# Side-chain changes in a minibinder against a YybH family protein

The starting design was a 73-residue helical minibinder, modelled with its first two helices against a YybH family protein from Pseudonocardiaceae. Every structure here, and every gain, loss or tie, is a computed estimate and not a measurement.

Target: MTTIGAVSAPPDFLAILDRVAVALDAIVAGDPGPYAALWADIDDVTLYGAWGTTERGHERVTRTFTWVASRFSDGTMEPPEYTVVVVSGGLGLTVGVERGVARVDGGPLQPITLRVTHGFRLLDGRWWLTHRHADHPPVDQRTL

Starting binder: SSSDDSDEEDYREIVKFLQKHAGDPTFRRRYRPIAARQYRLALARRADPELLEELREAVSRYVSPEELAEVER

Modelled complex:
């Protein structure tokens, strides 16, 4: 079994990743609050969301999380599976997969799988989310 | 008001999450490392004593008494 744990990260960065896990579980249950609270209140935060949303700035990004959460109910998320965790200077980067289940728009429970890149900045002694890029992974064409 | 207020809100969200899932053995297993780390960090940062007690109670549902004692060491 190979893990990404060989990459060194400060304890306070790892602790923010824990809060990301908690927040993603909340959002698929319809509660955007914990996730929105992790984002820096600055102009240069960005979202390229899995639902096709493109937003810049704290207000637009967090308003979009409210819309995303409103589509989800009855959901739960596993802790993200990270393939990359890198911290360098005041920048952090994670690459991984988010998996869970939820109802979308009141439909049946369905699996949720997203490929996700998150960017982070250290601002005033605390790590903040500043970027999310995610997709619903298509079928890998090499397997057809 | 102070930066301590935002830290308290963060820990209350963690307590809420841990208690929400504490009845599911699979989730307890998956989230055990997160529970342990958050409690260790809260101790190191000298979080409010009442909040530490609430967090300890929630975390105790995820880790063994031996692991809990080790975190507090």
């Amino acid at each position: 079994m190979t893990t990404i744990g060989a990459v060194s990260a400060p304890p306070d960065f790892l602790a923010i990743l824990d809060r990301v896990a908690v927040a993603l579980d909340a959002i698929v249950a319809g509660d955007p609050g914990p996730y929105a609270a992790l984002w820096a209140d600055i102009d240069d935060v960005t979202l390229y969301g899995a639902w096709g949303t493109t937003e810049r700035g704290h207000e637009r990004v967090t308003r979009t999380f409210t819309w995303v959460a409103s589509r989800f109910s009855d959901g739960t998320m596993e802790p993200p599976e990270y393939t990359v965790v890198v911290v360098s200077g005041g920048l952090g980067l994670t690459v991984g997969v988010e998996r869970g289940v939820a109802r979308v728009d009141g439909g049946p429970l369905q699996p949720i799988t997203l490929r996700v890149t998150h960017g982070f900045r250290l601002l005033d002694g605390r790590w903040w989310l500043t970027h999310r890029h995610a997709d619903h992974p298509p079928v890998d064409q090499r397997t057809l | 008001s102070s930066s301590d207020d935002s830290d308290e809100e963060d820990y209350r969200e963690i307590v809420k999450f841990l208690q929400k899932h504490a009845g599911d053995p699979t989730f307890r297993r998956r989230y055990r490392p997160i529970a342990a780390r958050q409690y260790r960090l809260a101790l190191a940062r000298r979080a409010d004593p009442e909040l530490l007690e609430e967090l300890r109670e929630a975390v105790s549902r995820y880790v063994s008494p031996e692991e809990l004692a080790e975190v507090e060491r």

Binder helix 1 lay along target R19, V22, D25 and P34. Helix 2 covered target L14, A15 and D18, along with the loop from T76 to P79. Each variant was made from the best design so far, called the parent, and compared with it.

## E13M and Q38Y

Binder E13 rested on target P34, while Q38 hydrogen-bonded to target D18 and the A15 backbone. With both changes, the complex was predicted to hold about as well as before, and the parent stayed.

M13 added packing on target R19 and V22, and Y38 lay against A15, D18 and R19. That may have offset the loss of Q38's hydrogen bonds and binder K20's salt bridge to target D25.

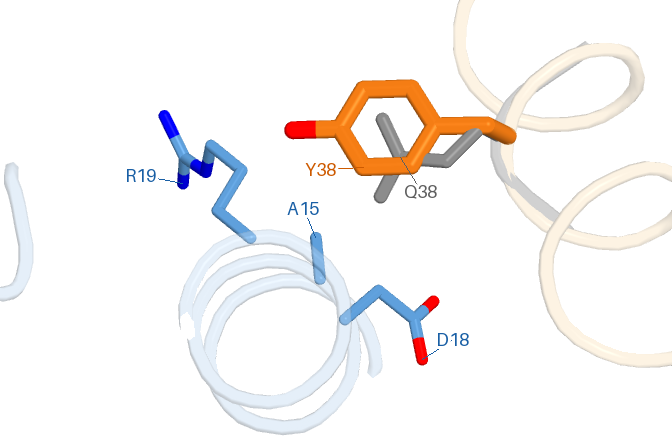
Q38Y beside target A15, D18 and R19, with the old side chain gray, the new one orange and target residues blue. In every panel, a dashed line is a polar contact in that particular model; the discussion ignores those that don't recur across predictions.

## S6E

Binder S6 only grazed target R126. Predicted binding went down sharply with glutamate there.

No reliable pose emerged. An acid near an arginine looks attractive on paper, and the contacts do not explain the loss.

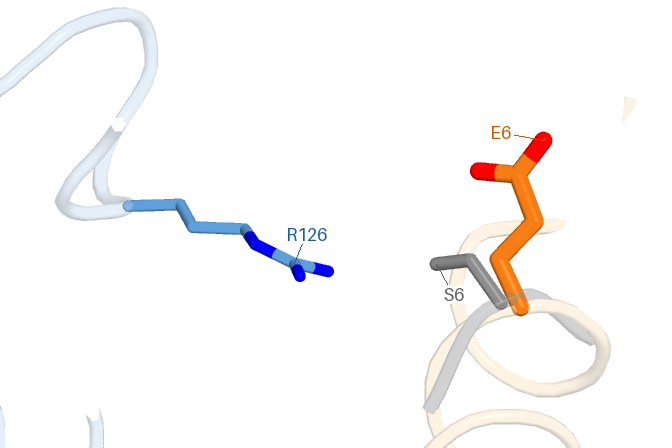
S6E near target R126, overlaid on the parent's pose.

## F27L and I34F

Binder F27 packed on target T76, and I34 on target D18. This variant was predicted to be a far looser binder than the parent.

Its placement was uncertain. A phenyl ring may be too bulky at 34, though F27L could also be responsible.

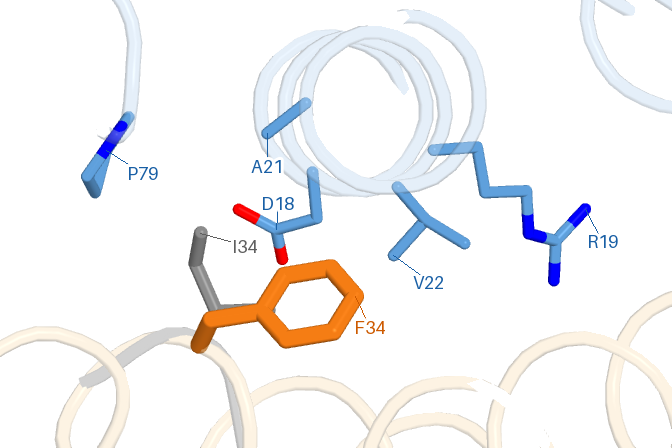
I34F among target D18, A21, V22 and P79, overlaid on the parent's pose.

## D7W and R37Y

Binder D7 brushed target R126, while R37 packed on target L14 and formed a salt bridge with D18. Owing to the pair, the modelled complex weakened greatly.

It had no dependable pose. Tyrosine cannot replace arginine's charge, which is one plausible cause.

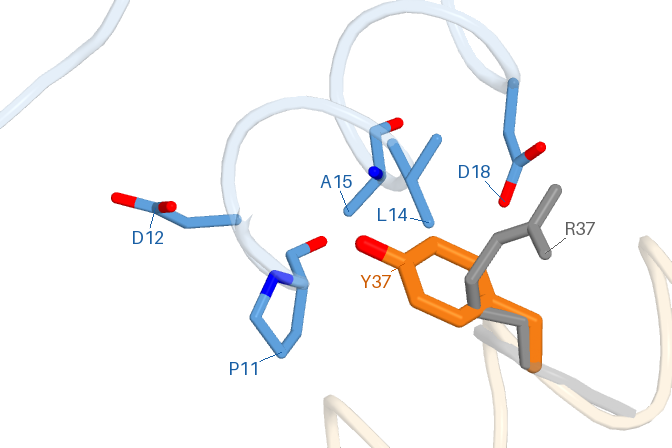
R37Y near target L14, A15 and D18, overlaid on the parent's pose.

## K16L and R45Q

Binder K16 scarcely reached target D31, and R45 sat near the like charge of target R19. Predicted binding fell.

The binder adopted a different pose, with no stable contact for L16 and Q45 just grazing target P108. Any relief from charge repulsion apparently did not make up for the rearrangement.

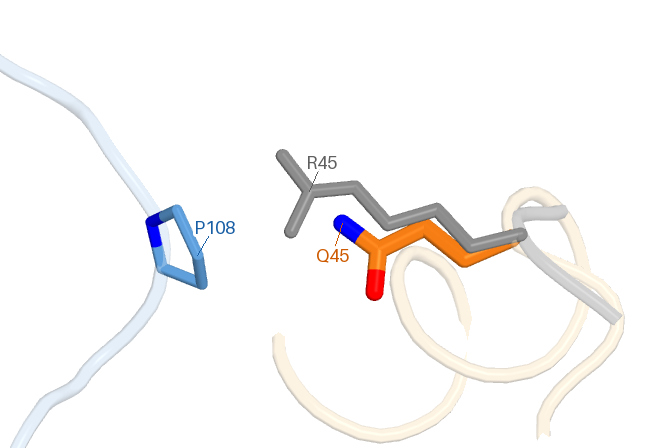
R45Q near target P108, with the old binder laid onto the new pose.

## K20E and L41I

Binder K20 formed a salt bridge with target D25, and L41 packed on target A15. The result was a much looser predicted binder.

No convincing pose was found. Glutamate would face another acid at target D25, although isoleucine's branching might also have disturbed helix 2.

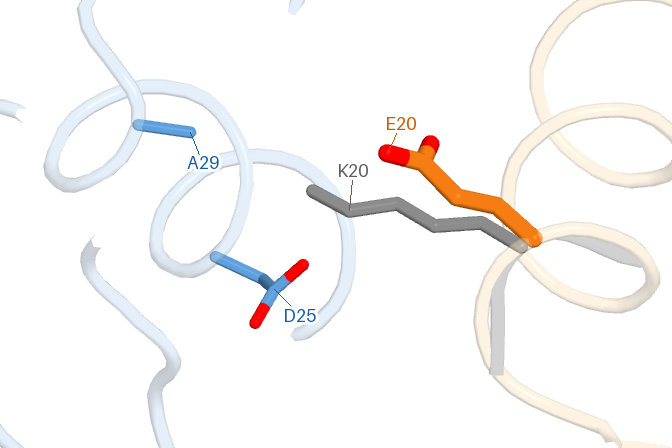
K20E near target D25 and A29, overlaid on the parent's pose.

## E13F and Q38I

Binder E13 touched target P34, and Q38 hydrogen-bonded to target A15 and D18. These changes greatly weakened the computed complex.

The pose was unresolved. Q38Y had given up the same hydrogen bonds in a variant that tied, so side-chain shape may have mattered more here.

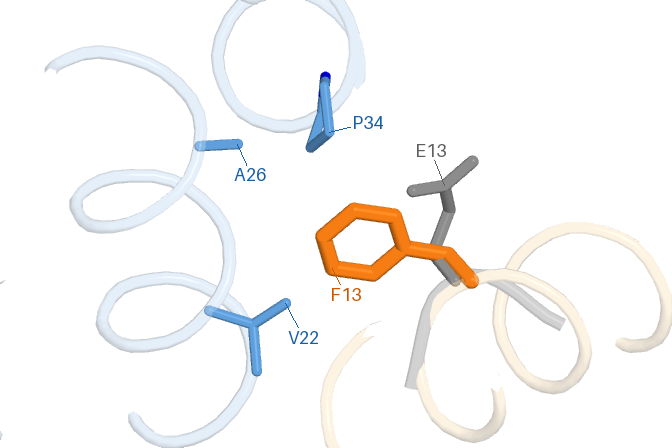
E13F near target V22, A26 and P34, overlaid on the parent's pose.

## K20R and I34F

Binder K20 paired with target D25, and I34 leaned on target D18. Expected binding dropped steeply.

The binder could not be placed reliably. Arginine kept the charge, and I34F had already appeared in a large loss, so the ring is the likelier suspect.

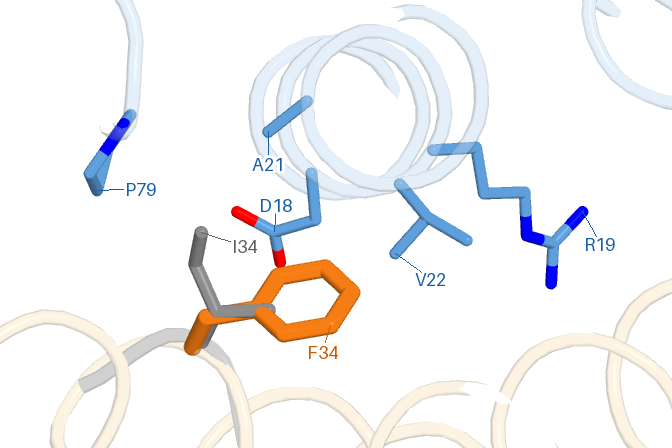
I34F beside target D18, R19, V22 and P79, overlaid on the parent's pose.

## K20H and Y31F

Besides K20's bridge to target D25, this variant altered binder Y31, which packed on target P79 and hydrogen-bonded to the M77 backbone. It was predicted to bind far more loosely than the parent.

No clear pose remained. Histidine is shorter and mostly neutral, and phenylalanine lacks the hydroxyl, so both polar links were probably lost.

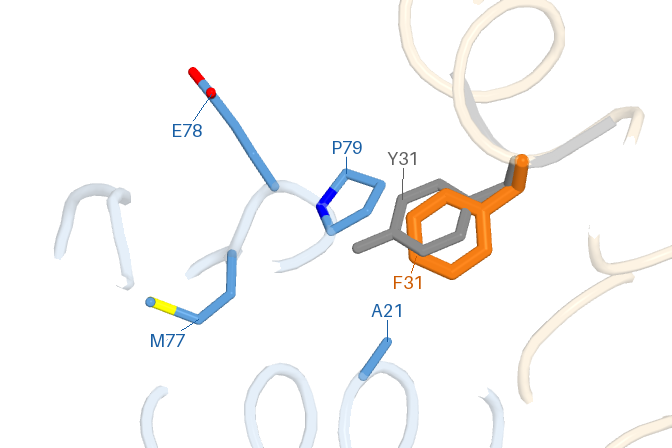
Y31F near target M77, E78 and P79, overlaid on the parent's pose.

## E13T

Binder E13 packed against target P34. Owing to this single change, the predicted complex strengthened, and the variant became the parent.

T13 still touched P34. A compact, uncharged side chain may suit that nonpolar spot better than glutamate, which would also fit the lack of gain in variants carrying the larger methionine or phenylalanine.

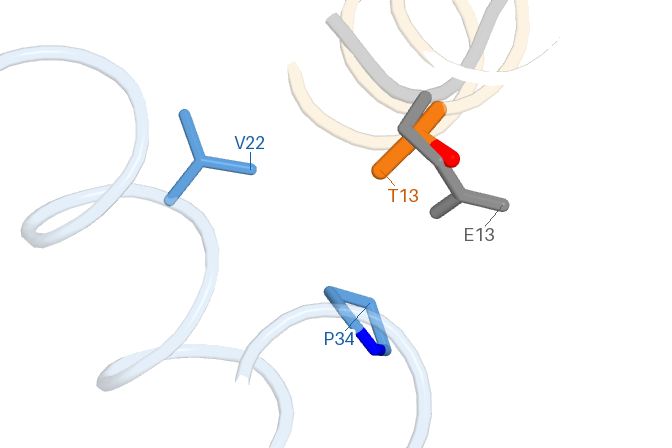
E13T beside target V22 and P34.

## R37K and Q38M

Binder R37 and Q38 both held target D18, by salt bridge and hydrogen bond respectively, and also touched L14 and A15. Predicted binding went down a long way.

There was no trustworthy pose. Lysine kept the charge but not arginine's geometry, and methionine lacks the amide, so together they may have released target D18.

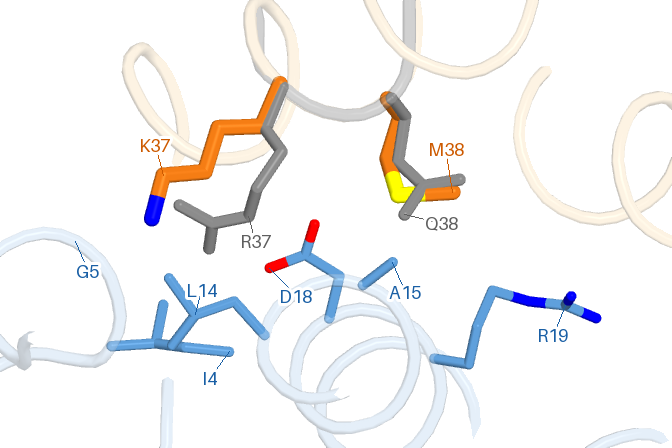
R37K and Q38M near target L14, A15, D18 and R19, overlaid on the parent's pose.

## S6N and K20Q

In this parent, binder S6 hydrogen-bonded to target R126, and K20 still bridged to target D25. The variant came out as a much looser predicted binder.

Its position was uncertain. Glutamine cannot form the salt bridge, but replacing S6 alone had already been costly, so either change could be the cause.

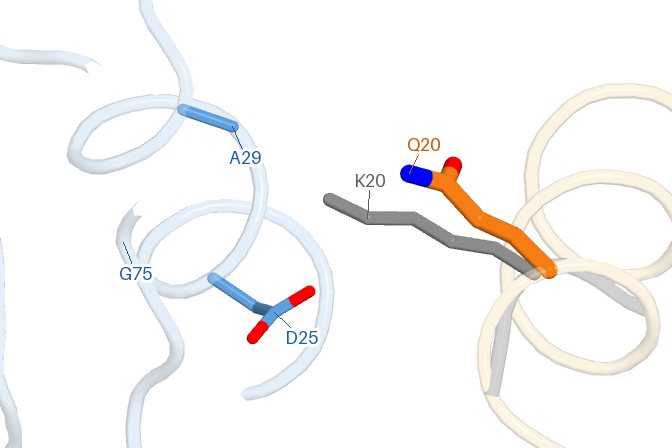
K20Q near target D25, A29 and G75, overlaid on the parent's pose.

## F17M and F27M

Binder F17 packed on target V22 and D25, while F27 now only skimmed target D25 and M77. With both methionines, the modelled complex strengthened, and this became the parent.

M17 kept the V22 contact, and M27 packed on target E78. Binder K20 gained packing on target D25 and hydrogen bonds to the D25 and G75 backbones. The flexible side chains may have let the lysine settle in, though neither change was tested alone.

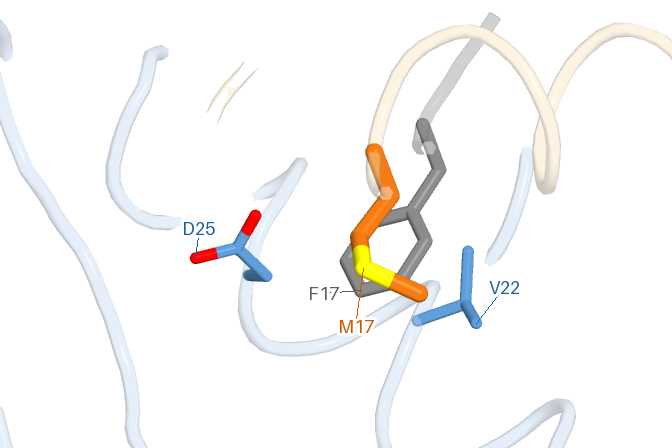
F17M beside target V22 and D25.

## D10Y and I34R

Binder D10 formed a salt bridge with target R19, and I34 packed on target D18 and P79. Computed binding declined.

Y10 retained only packing on R19, while R34 kept its neighbours and added a bridge to D18. Binder K20 lost its bond to the target D25 backbone, and R37 its packing on D18. The new bridge seemingly did not repay these losses.

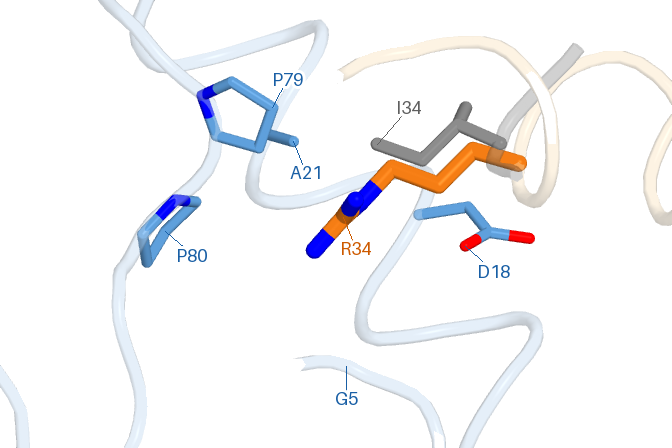
I34R near target D18, A21 and P79.

## I14T

Binder I14 lay just within reach of target V22. The variant was predicted to bind about as tightly as the parent, which was retained.

T14 was equally marginal. Binder T13 and M17 gained packing on target V22 and D25 respectively, while Q38 lost its bond to the target A15 backbone, perhaps an even trade.

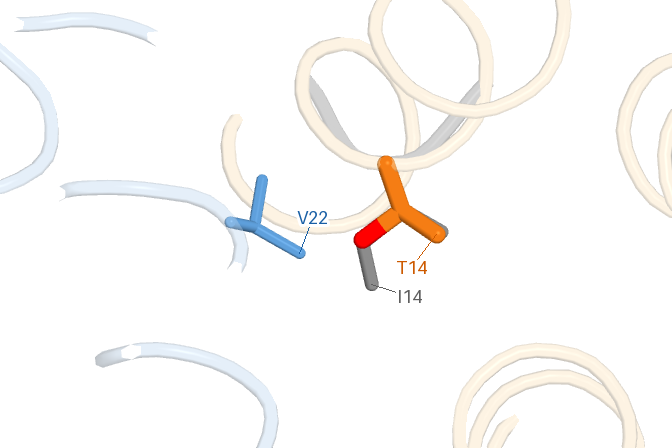
I14T near target V22.

## E9R and I34R

Binder E9 had no lasting target contact, whereas I34 packed on target D18 and P79. Owing to these changes, the predicted complex weakened.

R9 found no partner, and R34 packed as before without a salt bridge. Binder M17 gained contact with target D25, but K20 again lost its bond to that backbone, suggesting that a longer residue at 34 shifted the fit.

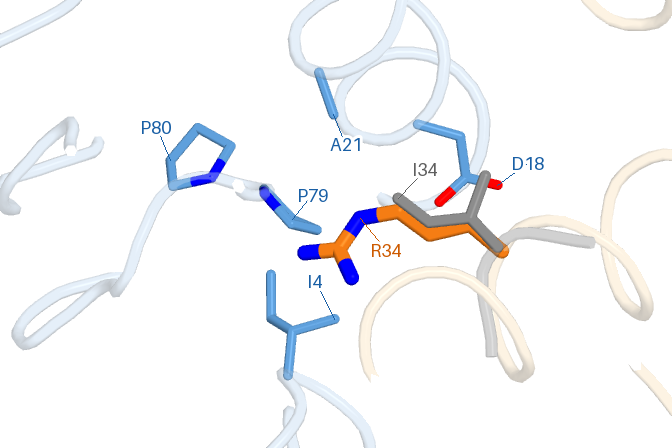
I34R beside target I4, D18, A21 and P79.

## E9R and R61S

Neither binder E9 nor R61, in helix 3, touched the target consistently. Predicted binding stayed about level, and the parent was kept.

The new residues stayed clear too, though binder R37 lost its packing on target D18. E9R's apparent harmlessness here points to I34R as the cause of the previous decline.

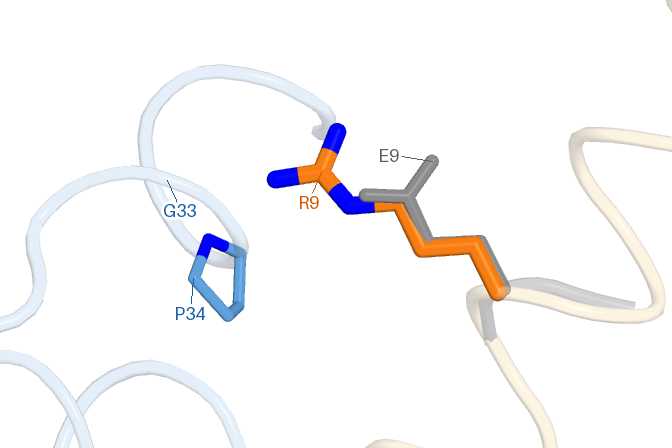
E9R near target G33 and P34.

## D4E and R30L

Binder D4, in a loop, made no regular contact, while R30 packed on target E78 and P79 and bridged to E78. This variant was a far looser predicted binder.

No firm pose emerged. Losing the charge opposite target E78 is the likelier explanation.

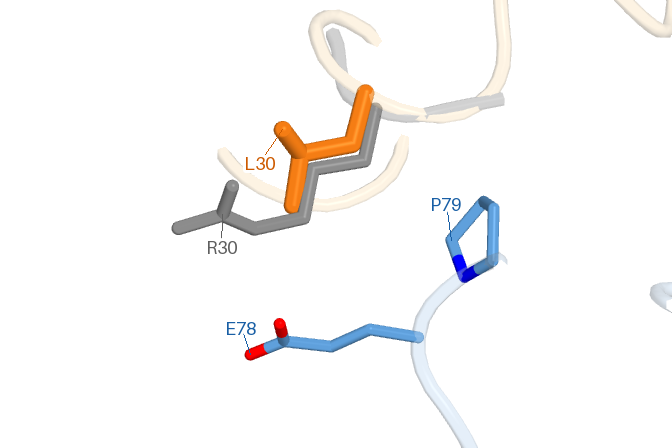
R30L near target E78 and P79, overlaid on the parent's pose.

## M17Y and R37F

Binder M17 touched target V22, and R37 packed on target L14 and D18 while bridging to D18. Together the changes greatly weakened the modelled complex.

Its pose was unreliable. Removing the charge at 37 and restoring a ring at 17 could each have contributed.

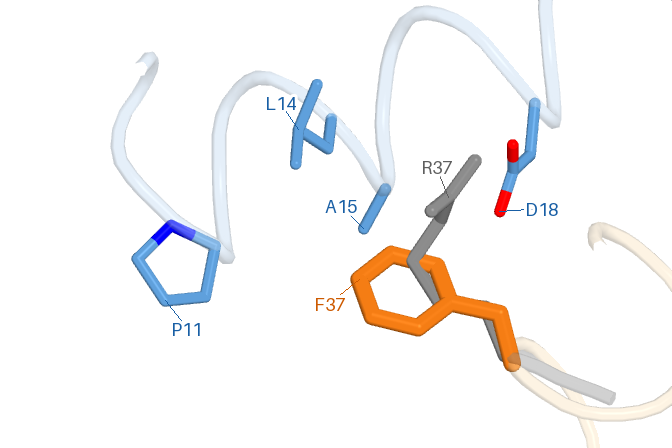
R37F near target L14, A15 and D18, overlaid on the parent's pose.

## The best design and what the target favors

The best design carried E13T, F17M and F27M. It was predicted to bind far better than the start, with a confidently modelled interface.

Final binder: SSSDDSDEEDYRTIVKMLQKHAGDPTMRRRYRPIAARQYRLALARRADPELLEELREAVSRYVSPEELAEVER

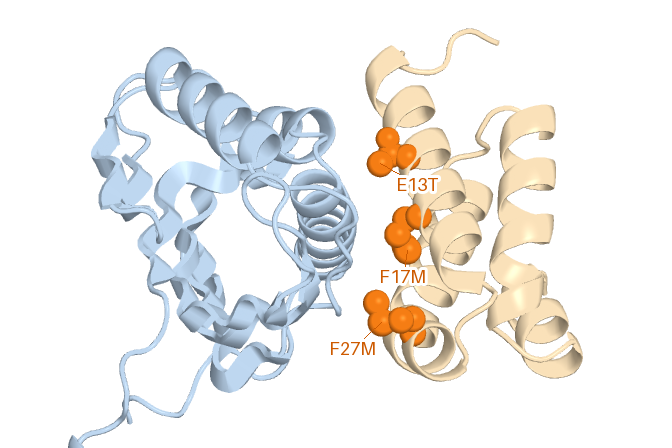
The final complex, with the target pale blue, the binder pale orange and changed side chains as orange spheres.

The predictions favor complementary charges: binder D10 against target R19, K20 against D25, R30 against E78, and R37 against D18. They also retain hydrogen bonds from binder H21 to target D25, Y31 to the M77 backbone, and Q38 to D18 and the A15 backbone.

For packing, they favor moderate side chains: threonine at binder 13 on target P34, methionines at 17 and 27 on V22 and E78, isoleucine at 34 on D18 and P79, and leucine at 41 on A15. Binder positions 9, 14 and 61 appeared tolerant.

The predictions argue against glutamate at binder 6, phenylalanine or arginine at 34, and replacing K20, R30 or R37. Even variants that preserved the charge at 20 or 37 fared poorly. Apart from S6E, these warnings rest on paired changes, so the individual causes remain inferences.